The target is a TonB C-terminal domain-containing protein from an unclassified Sphingomonas, and the sequence shown may be just one domain of it. Its binding site combines β-strands, bearing mostly small or hydrophobic side chains, with neighbouring loops that supply methionines, prolines and a glutamate. The binder is a nanobody, numbered sequentially rather than by an antibody scheme. All structures and binding effects here come from computation, not experiment.

Target: MICSMIAPALLAAACAELPPQPVTAGVRLHHWTRTGPLRLRADKVVEDSRCPMNARCIHAGRAIVRVTIRDGRKPRSLDLTLGEPARVGGWTVTLVAVSPEKMAGQQRPPAPYRFAFQVSR

Starting nanobody: EVQLVESGGGLVQAGGSLRLSCAASGSLSGITSMGWYRQAPGKQRVVVASITNYGITHYSNSVKGRFTISRDNAKNTVYLQMNSLKPEDTAVYYCWLRLSSGDSYWGQGTQVTVSS

Predicted complex (target, then binder):
């Protein structure tokens, strides 16, 4: 933050950080949730090639989740790649977390997927 | 380079508690998740618990309700509160983290021994 000066209450208010971007975490597959002005539903994990937590990989891999987004109008379907912002209408939607992480040597995931989405202008 | 240092392990009687800590240092360009796995002698590594930078937690069924993971982002530290310990919890516990780059790192481990 560039405003770290000691200031009176009025100046401190003027140096306040911008409000946090809305994030909705713990989102489950096939369940609608609200993130900011949008409703989202994670429909499918299209790809999860992330490097397992207990391995070294040449490539970090990626996670891609298909979502349906509704802003009060017709729903839209798109694929979100973890960490990559996408434009939807006048909004930017980002898949910011996919959990659990992968562990090499396991034949199936230890827990159901949970997601976090961030919506910003 | 990233270094992870576990602490808080030791010998404890069944039913007791321990708190593990893991501090990360080095080139930390955004930690997206942290967690713990364990390995008992002669057994495979198993996930214990994980937490993301957005507070999403996961626990293995064997520790759910007994262990609690938390993190202090300002200190780049993850904690594992282990209550109601059982001899089956005896293992070397390793912390790990994942950076926004997708790279992961793990520590040298700390021994937890639960006597009956």
């Amino acid at each position: 933050m560039i405003c770290s000066m000691i200031a009176p209450a009025l100046l401190a208010a003027a140096c306040a950080e911008l409000p946090p971007q809305p994030v909705t975490a713990g989102v489950r597959l096939h369940h609608w949730t609200r993130t900011g002005p949008l409703r989202l539903r994670a429909d499918k994990v299209v790809e999860d090639s992330r490097c397992p937590m207990n391995a070294r990989c040449i490539h970090a891999g990626r996670a891609i989740v298909r979502v349906t987004i509704r802003d009060g109008r017709k729903p839209r379907s798109l694929d979100l790649t973890l960490g990559e912002p996408a434009r939807v209408g006048g909004w930017t939607v980002t898949l910011v977390a996919v959990s659990p992480e992968k562990m090499a040597g396991q034949q199936r995931p230890p827990a159901p997927y949970r997601f976090a989405f961030q919506v910003s202008r | 380079e990233v270094q992870l240092v576990e602490s808080g392990g030791g010998l404890v009687q069944a039913g007791g508690s321990l708190r593990l800590s893991c501090a990360a240092s080095g080139s930390l360009s955004g930690i997206t998740s942290m967690g713990w796995y364990r390995q008992a002698p002669g057994k495979q590594r198993v996930v214990v618990a994980s937490i993301t930078n957005y507070g999403i937690t996961h626990y293995s069924n064997s520790v759910k309700g007994r262990f609690t993971i938390s993190r202090d982002n300002a200190k780049n530290t993850v904690y594992l509160q282990m209550n109601s310990l059982k001899p089956e919890d005896t293992a070397v516990y390793y912390c790990w983290l994942r950076l926004s780059s997708g790279d992961s790192y793990w520590g040298q481990g700390t021994q937890v021994t639960v006597s009956s």

Each round alters the incumbent, the best design so far.

## Round 1: R98H, S101V, G102Y

All three changes fall in the binder's CDR3. R98 forms a salt bridge with target E101 and a hydrogen bond to the backbone of target C51, while S101 and G102 graze target A60. The variant is a far poorer predicted binder, with no reliable pose. Losing the salt bridge is a plausible cause, but the changes cannot be separated.

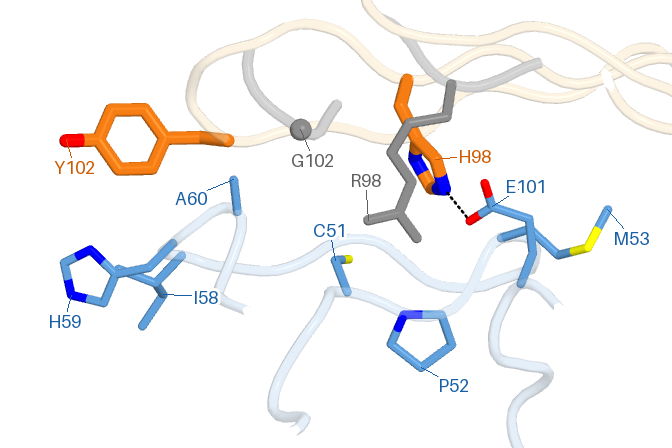
R98H and G102Y near target C51, A60 and E101, with old side chains gray, new ones orange and target residues blue. Here and below, any dashes link polar atoms that lie close in one sampled model; the text follows the consensus of the predictions, so the two can differ.

## Round 2: Y54M

Binder Y54, in CDR2, rests on the target's strand residues V23, V96 and A116. Replacing it with methionine is predicted to be deleterious. M54 keeps target V96 and A116 and adds A97 but loses V23, so the flexible chain may cover this hydrophobic patch less well than the ring.

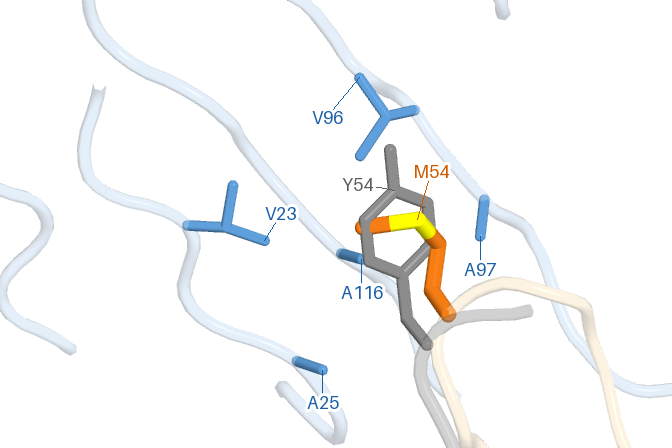
Y54M beside target V23, V96, A97 and A116.

## Round 3: H58W, W96N, R98Y

The binder's H58, in CDR2, meets target P100 and A111. In CDR3, W96 lies against target M53 and E101, and R98 holds the salt bridge. The triple variant is far inferior by the score and has no dependable placement. Removing both a large ring and a positive charge from beside target E101 may be too much, whatever W58 contributes.

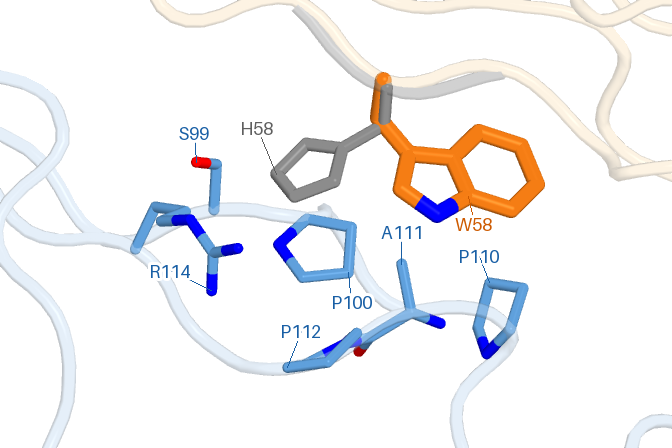
H58W overlaid on the earlier pose, near target P100, A111 and R114.

## Round 4: Y54S, I56T, Y105R

Binder Y54 covers the hydrophobic patch, I56 touches target A25, S99 and R114, and Y105 skims target R56. This combination is expected to be a much weaker binder. No credible complex emerges, perhaps because small polar side chains strip CDR2 of its nonpolar surface.

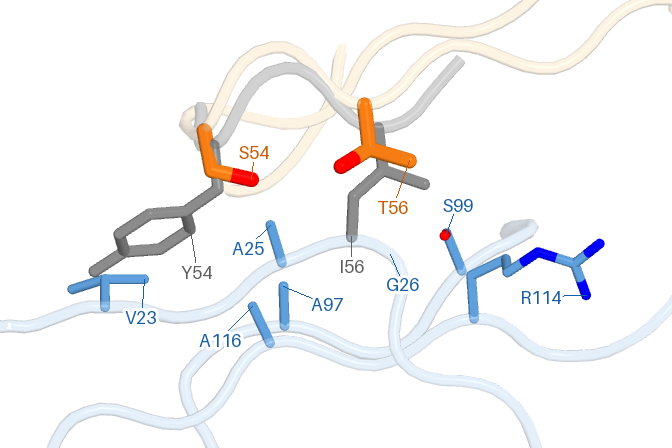
I56T and Y54S overlaid on the earlier pose, near target V23, A25, S99 and A116.

## Round 5: I56V

This change shortens binder I56 by a methyl group where it meets target A25, S99 and R114. It is predicted to be strongly deleterious, and the pose becomes uncertain. Such sensitivity suggests that isoleucine's full reach is needed against the strands.

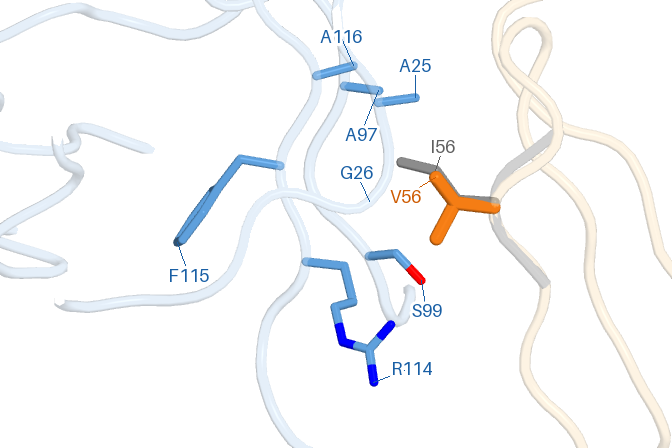
I56V near target A25, S99 and R114.

## Round 6: T52H

The binder's T52, in CDR2, only brushes target S99. With histidine there, the design is a better predicted binder and becomes the incumbent. H52 lies against target S99, P100 and E101, probably filling space that threonine leaves empty.

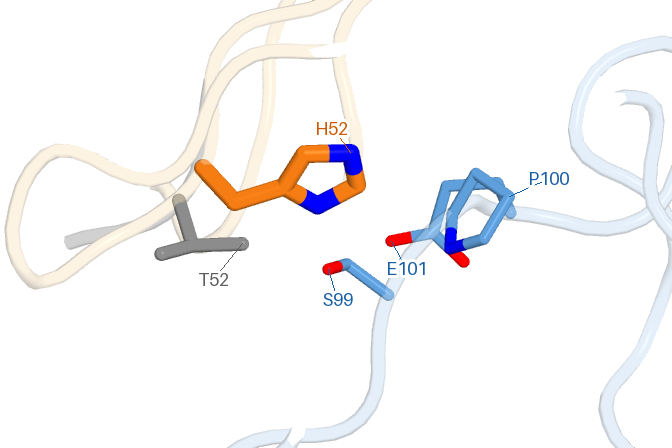
T52H beside target S99, P100 and E101.

## Round 7: Y54M with H52

Methionine again replaces binder Y54, which now touches target V23, V96, A97 and A116. The result is far inferior by the score. With no trustworthy pose, the inference is only that this arrangement of CDR2 still depends on the ring.

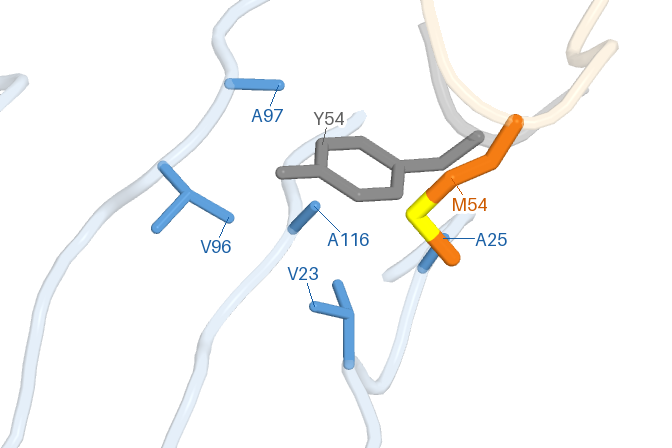
Y54M overlaid on the earlier pose, near target V23, V96, A97 and A116.

## Round 8: H52Q

Glutamine replaces binder H52, the ring against target S99, P100 and E101. A much weaker binder is expected. Q52 hydrogen-bonds to target S99 and the V98 backbone but gives up P100 and E101, and binder Y54 loses target A97. New hydrogen bonds apparently do not make up for a ring's packing.

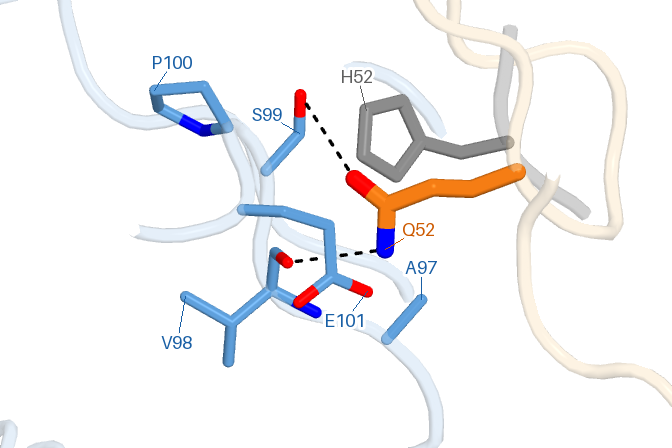
H52Q among target V98, S99, P100 and E101.

## Round 9: I31V, Y54M, H58Y

Binder I31, in CDR1, has no lasting target contact, and Y54 covers the hydrophobic patch. H58 hydrogen-bonds to target S99 and touches P100, A111 and R114. Together the changes are predicted to be beneficial, and all three are carried forward.

The pose shifts. Y58 lies against target S99, P100 and R114, M54 keeps only target V96, and V31 remains out of contact. Binder I56 moves onto target V23, A97 and A116, taking over much of the old tyrosine's surface. That may explain why methionine is now tolerated, although no single change can be credited.

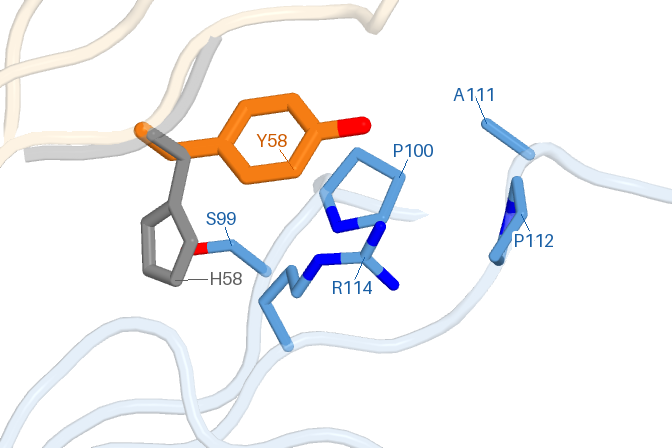
H58Y near target S99, P100 and R114, with the old binder overlaid on the new pose.

## Round 10: M54F, Y58R, S104E

In the binder, M54 touches target V96, Y58 meets target S99, P100 and R114, and S104 contacts target M53. The variant is a far poorer predicted binder and finds no convincing pose. An arginine near target R114 could be repelled, though the other changes may also matter.

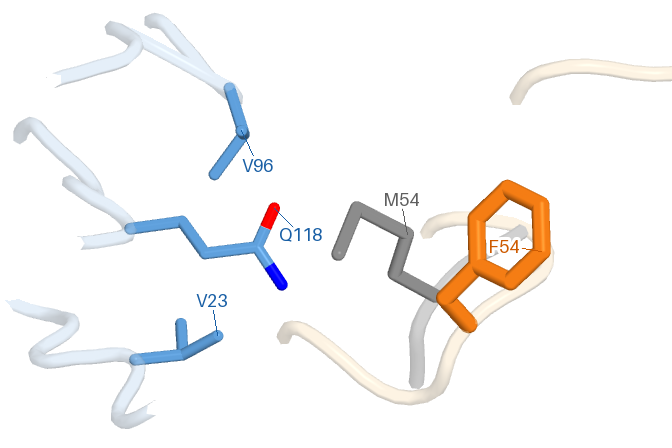
M54F overlaid on the earlier pose, near target V23, V96 and Q118.

## Round 11: I56M

Binder I56 now sits on target V23, A97 and A116. Methionine in its place is predicted to be highly deleterious. The pose moves: M56 reaches target A25, G26, A97, R114 and F115, while binder Y58 loses target S99 and R114. The longer, unbranched chain seems to disturb its neighbour's fit.

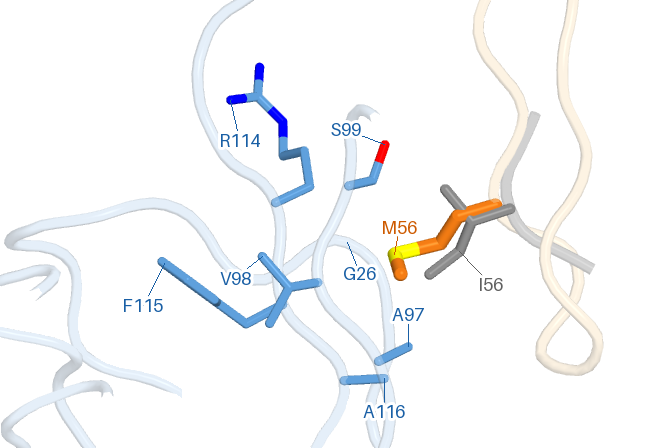
I56M near target G26, A97, R114 and F115, with the old binder overlaid on the new pose.

## Round 12: S50Q, H52L, G102K

Binder S50 grazes target S99, H52 touches target A97, and G102 skims target C51 and A60. This set is inferior by the score. Yet Q50 and K102 hydrogen-bond to the target backbone at E101 and I58 respectively, and L52 retains target A97. The contacts do not explain the decline, though losing the ring at binder position 52 would echo round 8.

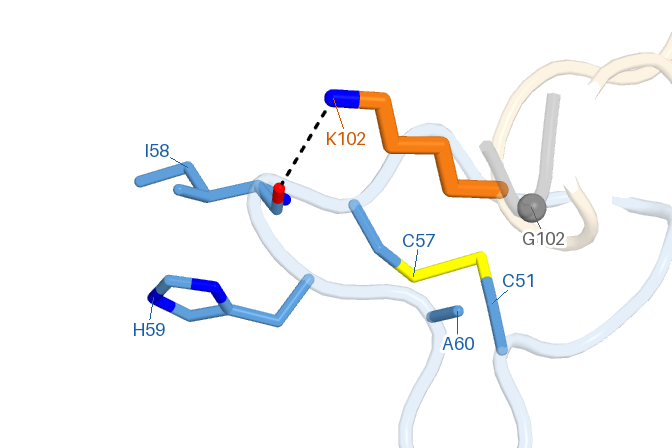
G102K near target I58, H59 and A60.

## Round 13: Y105I

Binder Y105, in CDR3, makes no persistent contact with the target. The change is predicted to be neutral and is not kept. Isoleucine also stays clear of the target, which probably explains the indifference.

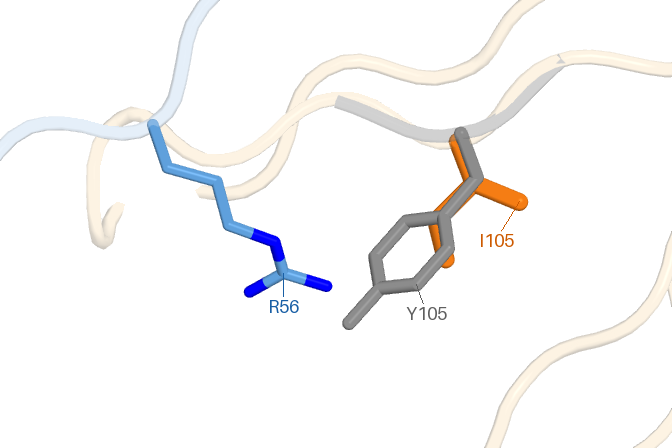
Y105I with target R56.

## Round 14: H52Y

Tyrosine replaces binder H52, which leans on target A97. The variant is expected to be a stronger binder and takes over as incumbent. Y52 keeps that contact and hydrogen-bonds to target S99 and E101, while binder I56 gains target V96. Tyrosine probably suits this spot because it combines a ring for packing with a hydroxyl that reaches polar partners.

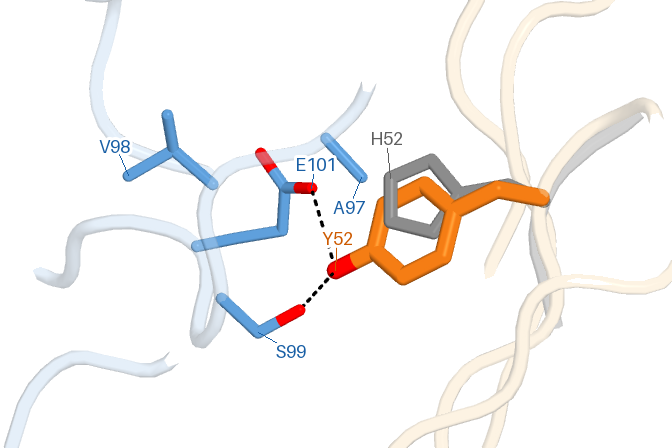
H52Y beside target A97, S99 and E101.

## Round 15: R98H

Binder R98 pairs with target E101, hydrogen-bonds to the C51 backbone and lies along M53. Histidine, tested alone this time, gives a poorer predicted binder. H98 merely brushes target C51, and binder Y52 loses its bond to target S99. Shorter and mostly uncharged, histidine seems unable to link the target's two loops as arginine does.

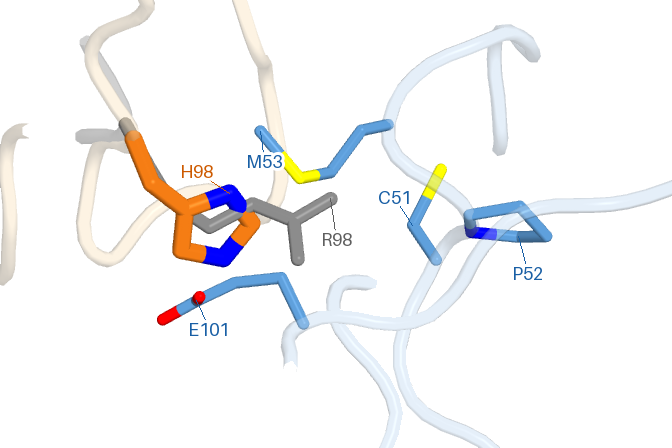
R98H near target C51, M53 and E101.

## Round 16: S33H, R98V, S101Y

The binder's S33, in CDR1, lightly touches target E101, its S101 grazes target H59 and A60, and R98 supplies the salt bridge. The changes are predicted to be severely deleterious, leaving no reliable pose. Valine can make none of arginine's polar bonds, and the new rings may add crowding.

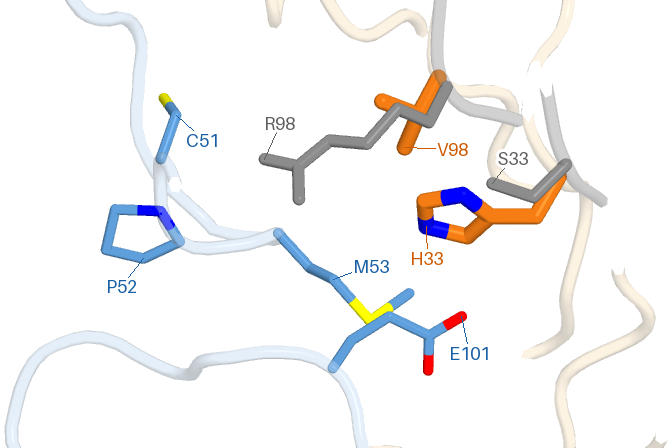
R98V and S33H near target C51, M53 and E101.

## Round 17: S33R, Y52I, R98P

Binder S33, Y52 and R98 all border target E101, through a light touch, a hydrogen bond and a salt bridge respectively. This variant is expected to be a far weaker binder, and its placement is unresolved. An arginine at position 33 apparently cannot offset the loss of the glutamate's partners, and proline may also distort CDR3.

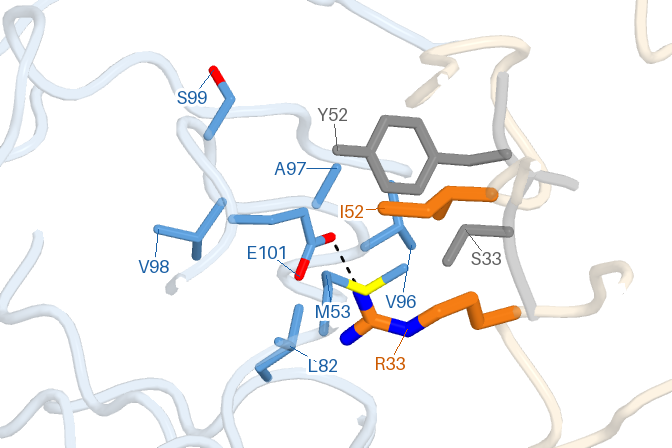
Y52I and S33R near target A97, S99 and E101.

## Round 18: W96K

Binder W96 presses against target M53 and E101. Lysine there is far inferior by the score and yields no credible complex. Although it could in principle pair with the glutamate, the broad indole surface appears to matter more than another charge.

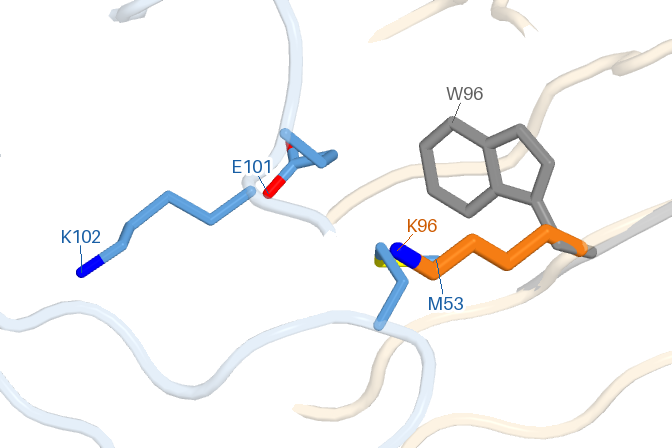
W96K overlaid on the earlier pose, near target M53, E101 and K102.

## Round 19: I56F, G102Y, S104G

Binder I56 contacts target V23, V96 and A116, G102 skims target C51 and A60, and S104 touches target M53. The outcome is a much poorer predicted binder. F56 and Y102 both spread over more of the target, but G104 nearly loses target M53, and binder Y52 no longer bonds to target E101. The added bulk may displace more useful interactions, though no change is isolated.

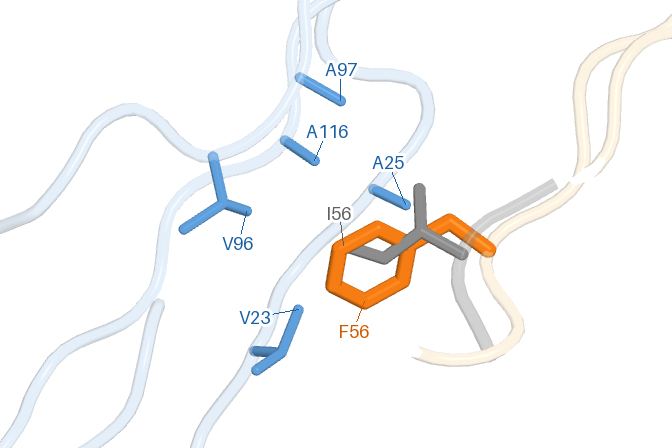
I56F against target V23, A25, V96, A97 and A116.

## What the target wants

The best design is that of round 14, carrying I31V, T52Y, Y54M and H58Y. It is a far better predicted binder than the start, and its interface is modelled with confidence.

Final nanobody: EVQLVESGGGLVQAGGSLRLSCAASGSLSGVTSMGWYRQAPGKQRVVVASIYNMGITYYSNSVKGRFTISRDNAKNTVYLQMNSLKPEDTAVYYCWLRLSSGDSYWGQGTQVTVSS

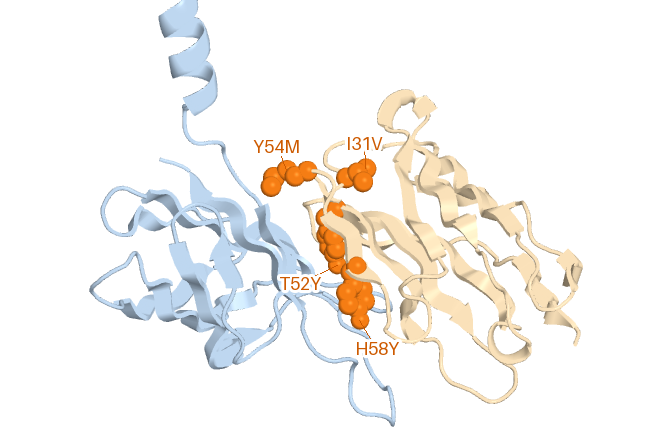
The final complex, with the target pale blue, the binder pale orange and side chains that differ from the start as orange spheres.

Against the target's strands, the predictions favor isoleucine at binder position 56, over target V23, V96 and A116, and a ring at position 52, best of all a tyrosine bonding to target S99 and E101. Binder Y58, on target P100 and R114, and M54, on target V96, are supported only as part of a combined change.

Against the loops, the predictions favor binder R98 for its salt bridge to target E101 and bond to the C51 backbone, and W96 for its broad contact with target M53. In the final model, the binder's framework residues Y37 and W106 also touch target M103, though neither is varied.

The predictions argue against shortening or unbranching binder I56, removing the ring at 52 or 96, replacing R98, or introducing M54 on its own. Extra contacts or hydrogen bonds elsewhere are no guarantee of better predicted binding when these core interactions suffer.